Target, a STAS/SEC14 domain-containing protein from Comamonadaceae: MSFDVLIQRDAHFMRVKVAGHPSLDQLLSLFHLLAVESETWVHNTLLVDLRRVESQFTEAEQAEVGREVAASLAHLRRIASVVPTHRLTRISERAAKQNGMDVCVFDVEDDAIDWLAATA

Starting nanobody (VHH), numbered sequentially along its chain: EVQLVESGGGLVQPGRSLTLSCAASGFTLSIYLMGWYRQAPGKQRELVAAIAEGLRYQADSVKGRFTISRDNAKNSIYLQMNSLRPEDTALYYCAAHSLGGTRKSYWGQGTQVTVSS

Backbone model:
Amino acid sequence: MSFDVLIQRDAHFMRVKVAGHPSLDQLLSLFHLLAVESETWVHNTLLVDLRRVESQFTEAEQAEVGREVAASLAHLRRIASVVPTHRLTRISERAAKQNGMDVCVFDVEDDAIDWLAATA
Amino acid sequence: EVQLVESGGGLVQPGRSLTLSCAASGFTLSIYLMGWYRQAPGKQRELVAAIAEGLRYQADSVKGRFTISRDNAKNSIYLQMNSLRPEDTALYYCAAHSLGGTRKSYWGQGTQVTVSS
Repeated sequence: MSFDVLIQRDAHFMRVKVAGHPSLDQLLSLFHLLAVESETWVHNTLLVDLRRVESQFTEAEQAEVGREVAASLAHLRRIASVVPTHRLTRISERAAKQNGMDVCVFDVEDDAIDWLAATA
Repeated sequence: EVQLVESGGGLVQPGRSLTLSCAASGFTLSIYLMGWYRQAPGKQRELVAAIAEGLRYQADSVKGRFTISRDNAKNSIYLQMNSLRPEDTALYYCAAHSLGGTRKSYWGQGTQVTVSS
């Protein structure tokens, strides 16, 4: 089963929406694509909307996602993820932060957008 | 020894179709993230479409008009471009991006697509 990705330029940040049942390897492939593409983006902040992702990832897999985000997307200033409330863990966020990437995970999109816009 | 060679570009009228091909040699493309990119004069390069195992992506600007496909037996990817518009005029590149920890990218030289009356 494939999954869907939409990359959009918003007024003040870049937006990536993901839907369906991506495997871990497919999600990591997406982050590799984003690493290449984001070198030329106008904005240096990114919103990753994962609310329509139906996959279930183990804690180890969530940590691997966080590490890949930090390894691949470190040139961005901030990354916010939006997930459903029942999937709001801090595992990928902590792994990314431990590897030097300013990442925060939210269950409300407006909170994520406010965070991306905030000054440090 | 690694090569990506694009073909199929040309001059076409608006509303017409073209198929671009990208043949890979020196590696097996099925284990890479493959992409079609374009760059018009004075503009930044943009990703048009990408394909990997279980991933197909199309930029909003070409949604419904362009389709990426892969033929593993021929070690090639294709871009079917329908309903071409003057703003699709660009040099089109094929690229391969490795998966995993060692991130390497290989780029083709490009094939020119010109859409004009």

Every structure and binding outcome described here was predicted by computer rather than measured.

## Mutant 1: G54S and Y57F

The CDR2 replacements G54S and Y57F were computed to be strongly unfavorable, so the starting design remained the parent. In that design, G54 only grazed target S2, F3 and Q26, while Y57 rested against target V5 and I7. Serine restricts a backbone that glycine leaves flexible, and phenylalanine lacks tyrosine's hydroxyl. The mutant could not be placed reliably on the target, so neither change could be singled out.

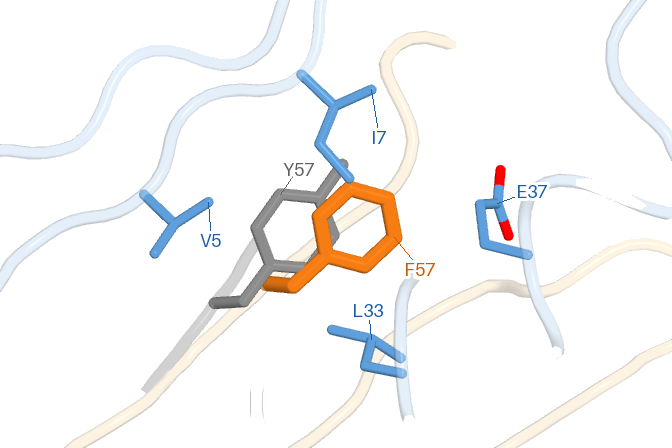
Y57F, with the old side chain in gray, the new one in orange, and target V5, I7, L33 and E37 in blue. Only one of the repeated predictions is pictured each time, with dashes for its possible hydrogen bonds; the text goes by what most predictions agree on, which may be fewer bonds.

## Mutant 2: Y57F, H97Y and S98G

When Y57F was combined with H97Y and S98G in CDR3, the modelled interaction got weaker. The parent's H97 lay against target V36, and its S98 brushed target H32. The replacements put a larger ring beside a more flexible backbone, but no dependable binding geometry emerged to show their effects. The parent was kept.

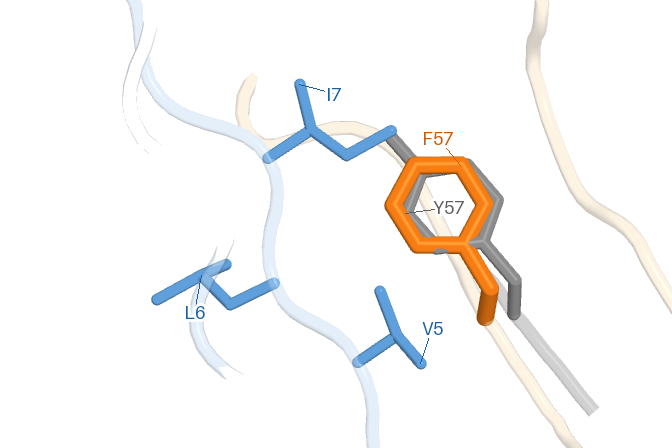
Y57F beside target V5, L6 and I7.

## Mutant 3: G54V and Y57M

A mutant carrying G54V and Y57M was expected to be a weaker binder and was dropped. Valine brought a branched side chain into CDR2, and methionine replaced the flat ring at target V5 and I7 with a flexible chain. Either could have disturbed the loop's fit, though the predicted complex was too uncertain to tell.

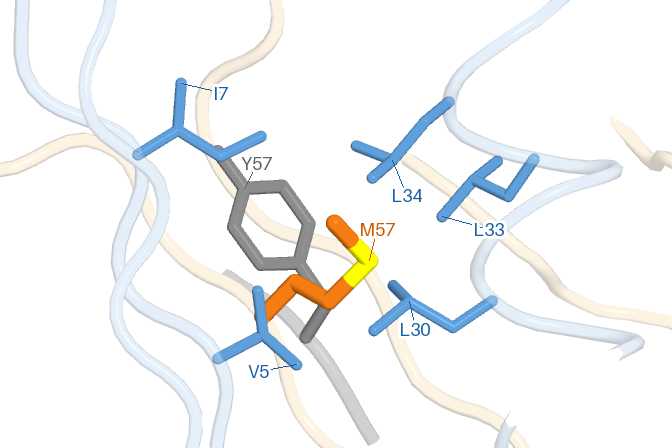
Y57M with target V5, I7, L30, L33 and L34.

## Mutant 4: S98A and S105Y

Replacing two CDR3 serines, through S98A and S105Y, was computed to be unfavorable. In the parent, S98 only skimmed target H32, as S105 did target V36. A tyrosine might seem a good partner for valine, but the mutant settled into no convincing position on the target, and the parent stayed.

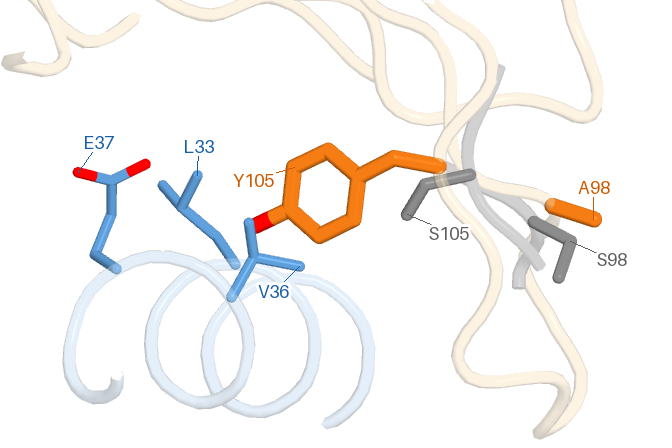
S105Y and S98A laid onto the parent's pose, with target L33, V36 and E37.

## Mutant 5: L33M, H97M and L99Y

The modelled interaction weakened with L33M in CDR1 plus H97M and L99Y in CDR3. The parent's L33 met the target's own L33, its H97 met target V36, and its L99 met target S29. All these binder side chains changed shape at once, and without a trustworthy pose the loss could not be traced. None of the replacements was kept.

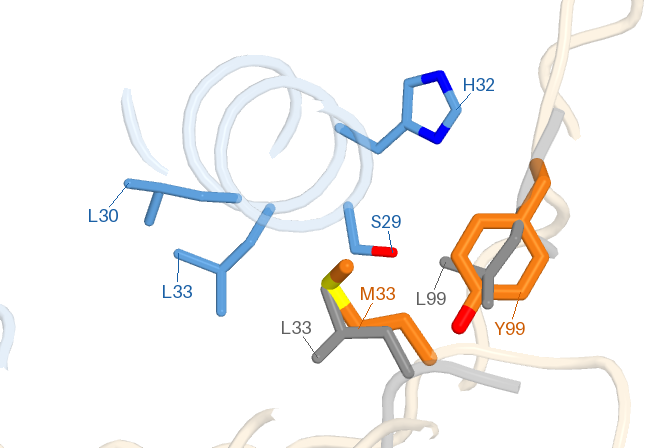
L33M and L99Y near target S29, L30, H32 and L33.

## Mutant 6: Y57F and G101V

Pairing Y57F with G101V in CDR3 was computed to be unfavorable, leaving the parent in place. G101 had no lasting contact with the target, though valine there could have restricted the loop. The mutant's own contacts were uncertain. Every mutant altering Y57 had now lost ground, but always with other replacements present, so a need for tyrosine was not established.

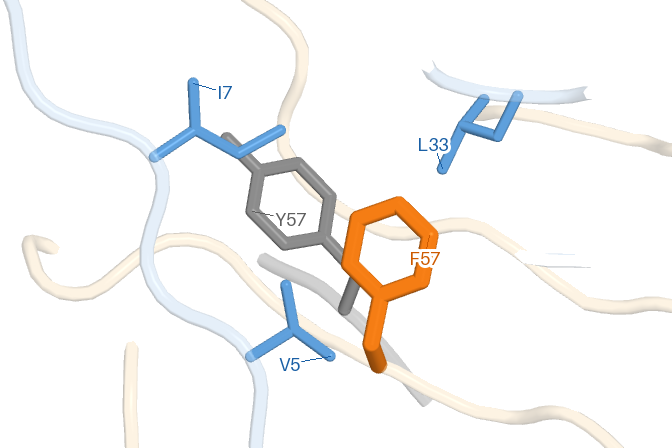
Y57F alongside target V5, I7 and L33.

## Mutant 7: H97L and S98N

With H97L and S98N, the nanobody was expected to be a weaker binder, and the parent was retained. Leucine offered a nonpolar partner for target V36 at the cost of histidine's ring, while asparagine put a larger polar group near target H32. The prediction gave no reliable contacts to explain the result.

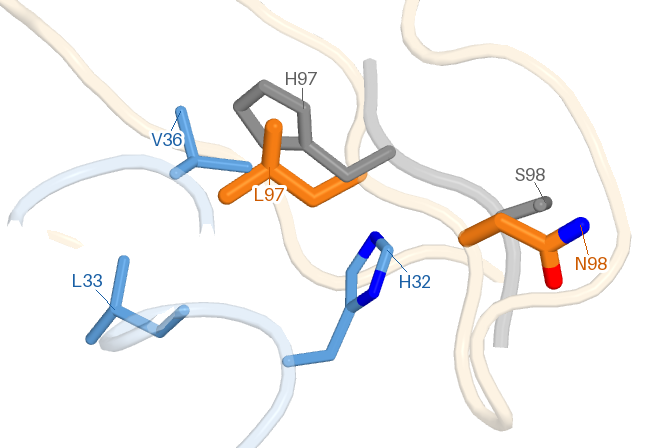
H97L and S98N with target H32, L33 and V36.

## Mutant 8: L29S, G54S and H97Y

L29S in CDR1, G54S in CDR2 and H97Y in CDR3 together made the modelled interaction much stronger. This mutant became the parent.

Where H97 had reached only target V36, Y97 lay across H32, A35 and V36, a stretch of helix that plausibly suits a broad aromatic ring. S54 turned glycine's glancing approach into packing against target D25 and Q26. Binder position 29 had no steady contact before or after.

The nanobody also shifted. Its R103 gained a salt bridge to target E68 and packing against A71, and framework Y37 gained a hydrogen bond to the backbone of target E37. In exchange, binder L47, L99 and G100 lost contacts with target E37, S29 and H32, respectively. G54S and H97Y had each appeared in a losing mutant, so their company evidently mattered, and the credit belonged to the combination.

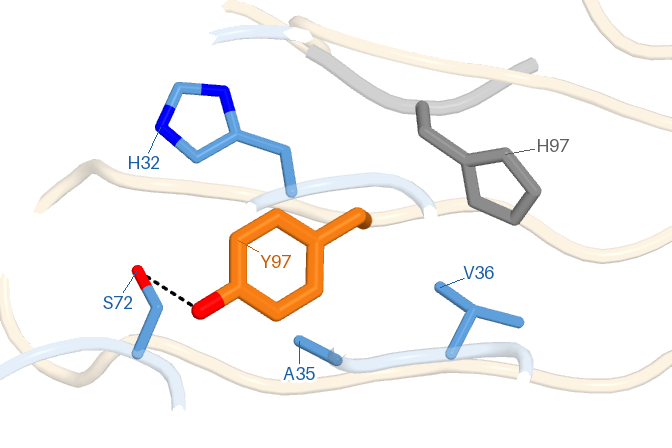
H97Y with target H32, A35, V36 and S72.

## Mutant 9: A50G and R56N

On the new parent, the CDR2 replacements A50G and R56N were computed to be highly unfavorable and were discarded. A50 had pressed its methyl group against target L33, which glycine hardly reached. Position 56 only brushed target M1, whether arginine or asparagine. Lost packing or a looser backbone at position 50 may explain the drop, though removing arginine's charge could also have contributed.

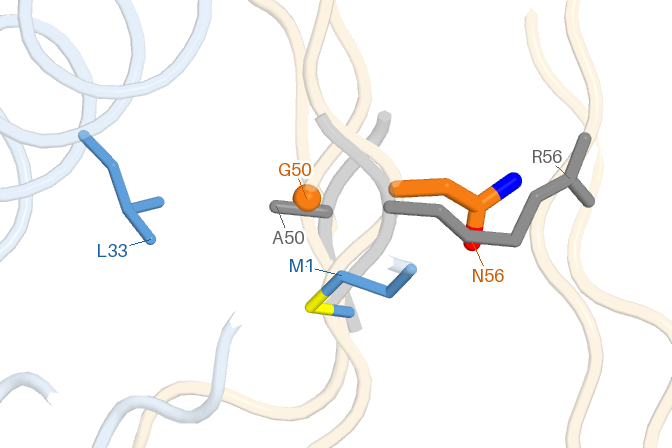
A50G and R56N with target M1 and L33.

## Mutant 10: L55W and S98G

The pair L55W in CDR2 and S98G in CDR3 was computed to be favorable, and both were carried forward into a new parent.

L55 had touched target F3, S29 and L33. Tryptophan kept those partners and added V5 and L30, its wide indole ring spanning a largely hydrophobic patch formed by the target's N-terminal segment and a helix. Next door, binder S54 traded its packing against target D25 and Q26 for a backbone hydrogen bond to Q26, while binder L99 lost contact with target H32. Position 98 made no persistent contact in either form. Tryptophan's extra coverage was the likelier source of the gain, but an effect of glycine on CDR3 could not be excluded.

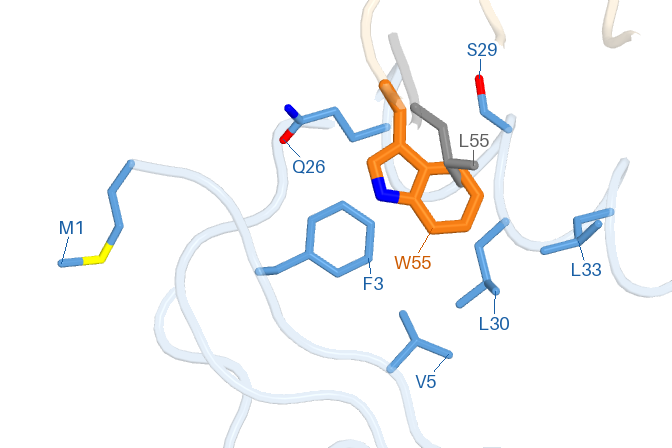
L55W among target F3, V5, S29, L30 and L33.

## Mutant 11: S29I, Y32N and W55L

S29I and Y32N in CDR1, together with W55L, left the modelled interaction far weaker. Two of the parent's aromatic side chains disappeared: Y32, which leaned on target H32, and W55, which covered the patch around target F3 and L30. Losing that surface was a plausible cause, although the mutant had no well-defined pose to confirm it. The parent stood.

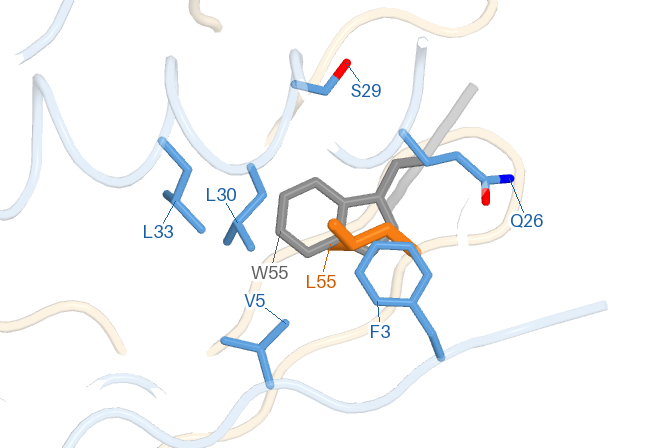
W55L with target F3, V5, Q26, S29, L30 and L33.

## Mutant 12: S54R and Y97H

The mutant bearing S54R and Y97H was expected to be a much weaker binder and was set aside. In the parent, Y97 both packed against target H32, A35 and V36 and hydrogen-bonded to target S72. Histidine is shorter and lacks that hydroxyl, while arginine put a long, charged chain where S54 had sat close to target Q26. Either might have hurt, but the new contacts could not be resolved.

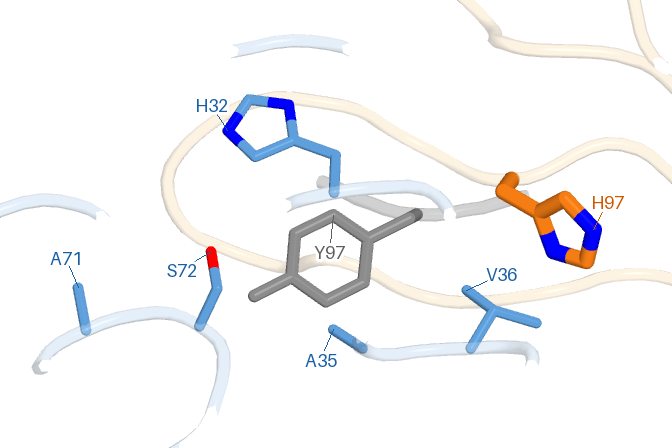
Y97H near target H32, A35, V36, A71 and S72.

## Mutant 13: Y32F, A50L and S105T

Y32F, A50L and S105T, one in each CDR, were computed to be very unfavorable and were not kept. Phenylalanine preserved the ring that had met target H32 but dropped its hydroxyl. Leucine added bulk where A50 now only grazed target L33, and threonine added a branch where S105 hydrogen-bonded to target E39. Crowding was possible, but with no credible placement of the mutant it remained a guess.

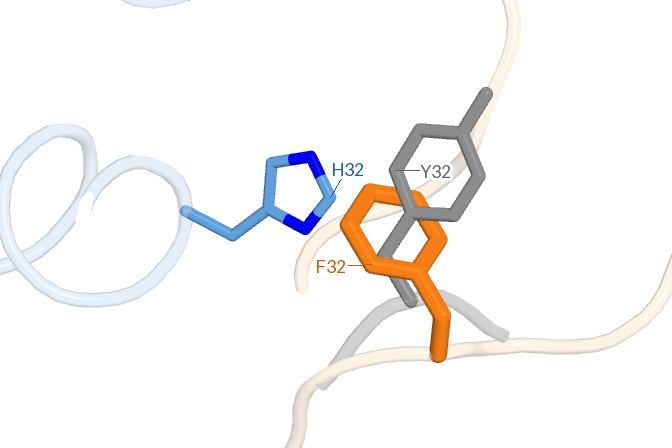
Y32F laid onto the parent's pose, beside target H32.

## Mutant 14: L33S and S105N

The modelled interaction got much weaker with L33S and S105N, so the parent was unchanged. Binder L33 had packed against target H32 and L33, and the small, polar serine scarcely reached either. N105, meanwhile, kept the hydrogen bond to target E39, added another to the backbone of A35, and packed against V36 and E39. Binder Y37 and A50 gained packing too. The result suggested that these additions could not make up for losing a central hydrophobic side chain.

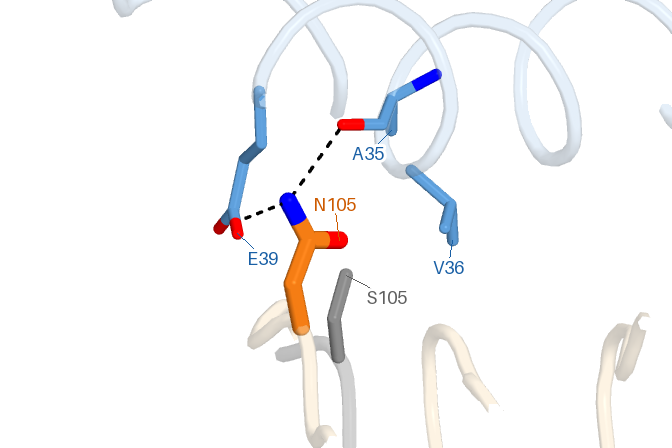
S105N with target A35, V36 and E39.

## Mutant 15: S54G, W55L and Y97H

Restoring three starting residues through S54G, W55L and Y97H was computed to be strongly unfavorable, and the parent was kept. G54 lost the hydrogen bond to target Q26, L55 held only target F3 and S29, and H97 retreated to target V36. The pose shifted, and binder Y32, R103 and S105 lost their respective contacts with target H32, A71 and E39. This mutant still carried L29S and S98G, so those two alone could not account for the earlier gains.

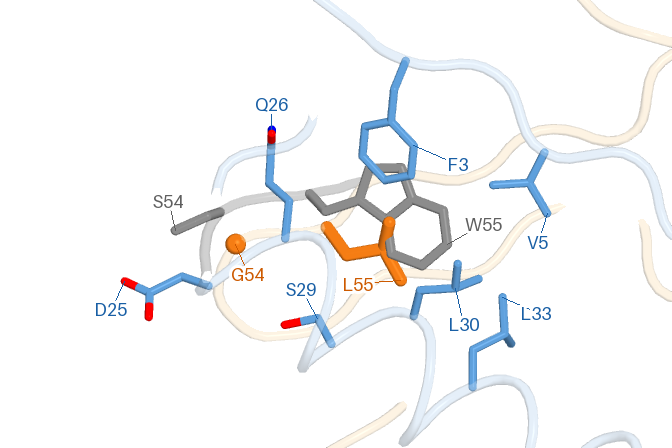
W55L and S54G with target F3, V5, D25, Q26, S29, L30 and L33.

## Mutant 16: A52L and Y97M

A52L in CDR2 and Y97M in CDR3 gave a nanobody expected to bind far more weakly, and neither was adopted. A52 had only skimmed target S29, whereas leucine packed against target S29 and L33. Binder Y32 also gained hydrogen bonds to target S29 and H32. However, M97 kept only target H32 and V36, giving up A35 and the bond to S72, and binder R103 left target A71. Tyrosine's ring and hydroxyl may have been worth more than the new contacts, though the larger residue at 52 could also have carried a cost.

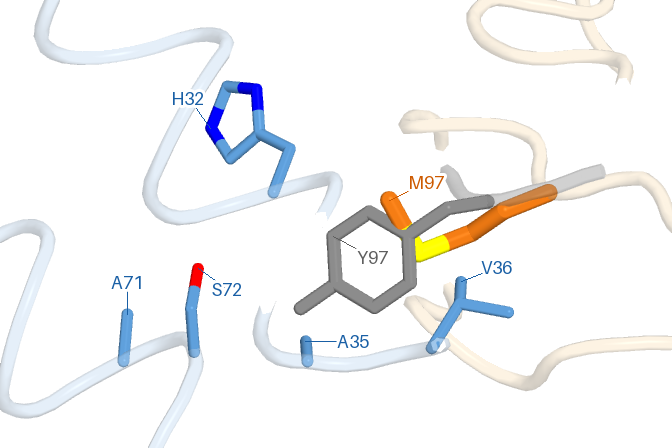
Y97M beside target H32, A35, V36, A71 and S72.

## Mutant 17: Y32N and R103I

With Y32N and R103I, the modelled interaction weakened sharply, and the parent remained. N32 no longer held target H32. Isoleucine at 103 found target H32 and S72 in place of A71, but had no charge to sustain the salt bridge with E68. Although binder A50, S54 and W55 picked up contacts, Y97 slipped off target H32 and A35, and Y37 stopped packing against target E37. The disruption thus appeared to spread beyond the replaced residues.

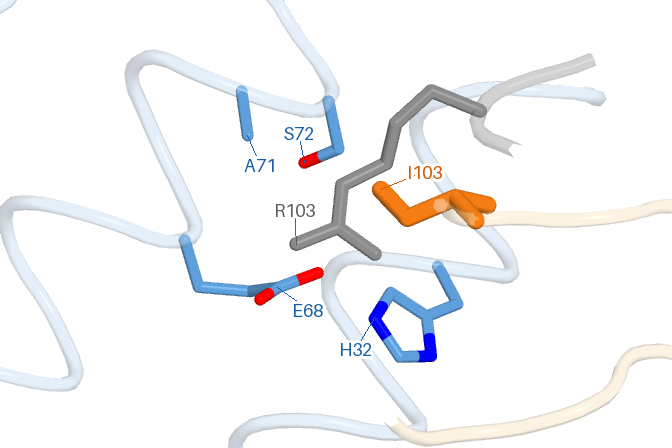
R103I with target H32, E68, A71 and S72.

## Mutant 18: S54A, W55L and Y97H

The combination S54A, W55L and Y97H was computed to be highly unfavorable and was dropped. A54 touched target S2 instead of bonding to Q26, L55 covered only target F3 and V5, and H97 reached only target V36. The nanobody shifted, bringing Y57 onto target I7 but losing the same Y32, R103 and S105 contacts as mutant 15. Like glycine, alanine at 54 failed to compensate for the smaller residues at 55 and 97.

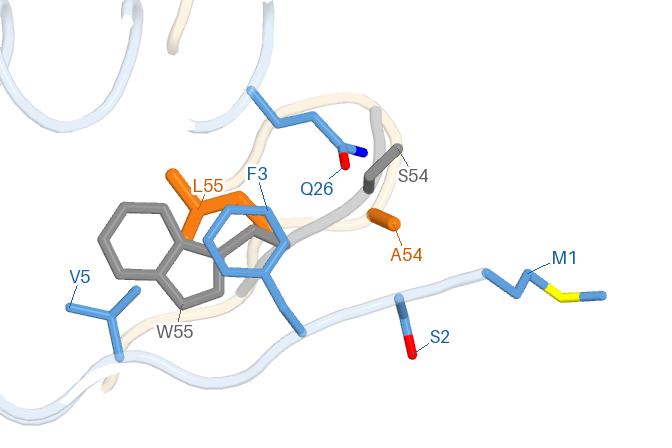
W55L and S54A, with the parent laid onto the mutant's pose, near target M1, S2, F3, V5 and Q26.

## Mutant 19: L33Y and W55I

After L33Y and W55I, the nanobody was expected to be a much weaker binder, so the parent was retained. Y33 kept target L33 but exchanged H32 for V36. I55 touched target F3, Q26 and S29, abandoning the hydrophobic V5, L30 and L33, and neighboring S54 swapped its backbone hydrogen bond for packing against target D25 and Q26. Isoleucine seemed too compact to stand in for tryptophan, although the bulkier residue at 33 may have shared the blame.

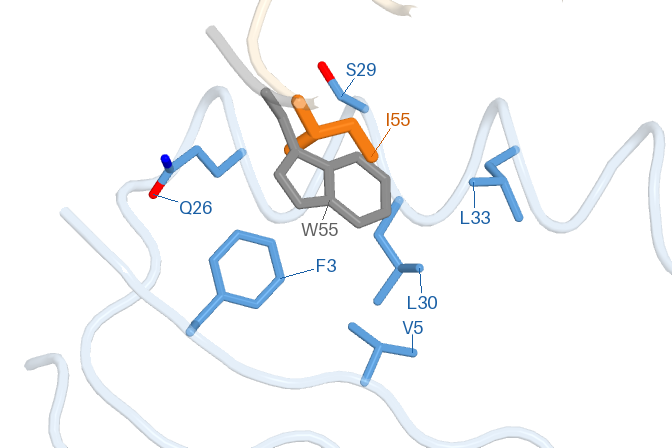
W55I among target F3, V5, Q26, S29, L30 and L33.

## What this target wants from a binder

The best design overall was mutant 10, carrying L29S, G54S, L55W, H97Y and S98G. Its interface was predicted with confidence, and it was expected to be a much stronger binder than the starting nanobody.

Final sequence: EVQLVESGGGLVQPGRSLTLSCAASGFTSSIYLMGWYRQAPGKQRELVAAIAESWRYQADSVKGRFTISRDNAKNSIYLQMNSLRPEDTALYYCAAYGLGGTRKSYWGQGTQVTVSS

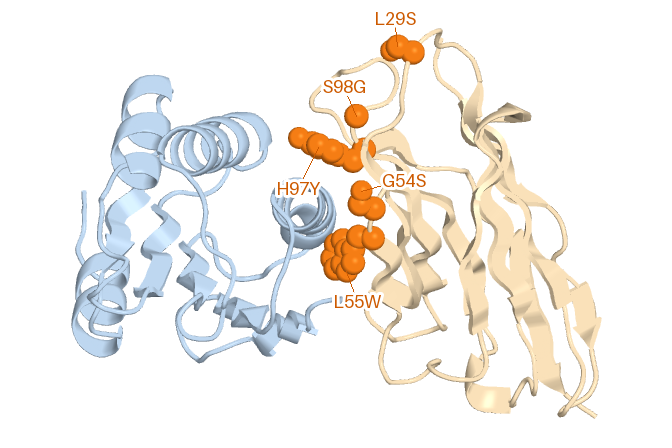
The final complex, with the target in pale blue, the binder in pale orange and the side chains that differ from the start as orange spheres.

The predictions favored two large aromatic residues on the binder. Tryptophan at 55 covered target F3, V5, S29, L30 and L33, while tyrosine at 97 lay across target H32, A35 and V36 and hydrogen-bonded to S72. Hydrophobic packing supported them: binder L33, L47 and Y57 gathered around target L33, and binder Y32 and L33 met target H32.

Around this core, the favored design matched the target's polar groups. A small serine at 54 made a backbone hydrogen bond to target Q26, and a positively charged arginine at 103 paired with target E68. Binder Y37 hydrogen-bonded to target E37, and S105 and W107 to target E39, with the framework rings of Y37 and W107 also resting on target V36.

The predictions argued against shrinking binder residues 55 or 97, putting small polar residues at 32 or 33, or removing the charge at 103. Mutants with glycine or leucine in place of A50 also fared badly. Since every replacement came with others, these preferences remained inferences from combinations. Across those combinations, new contacts elsewhere did not rescue the modelled interaction once the central aromatic and hydrophobic packing had been reduced.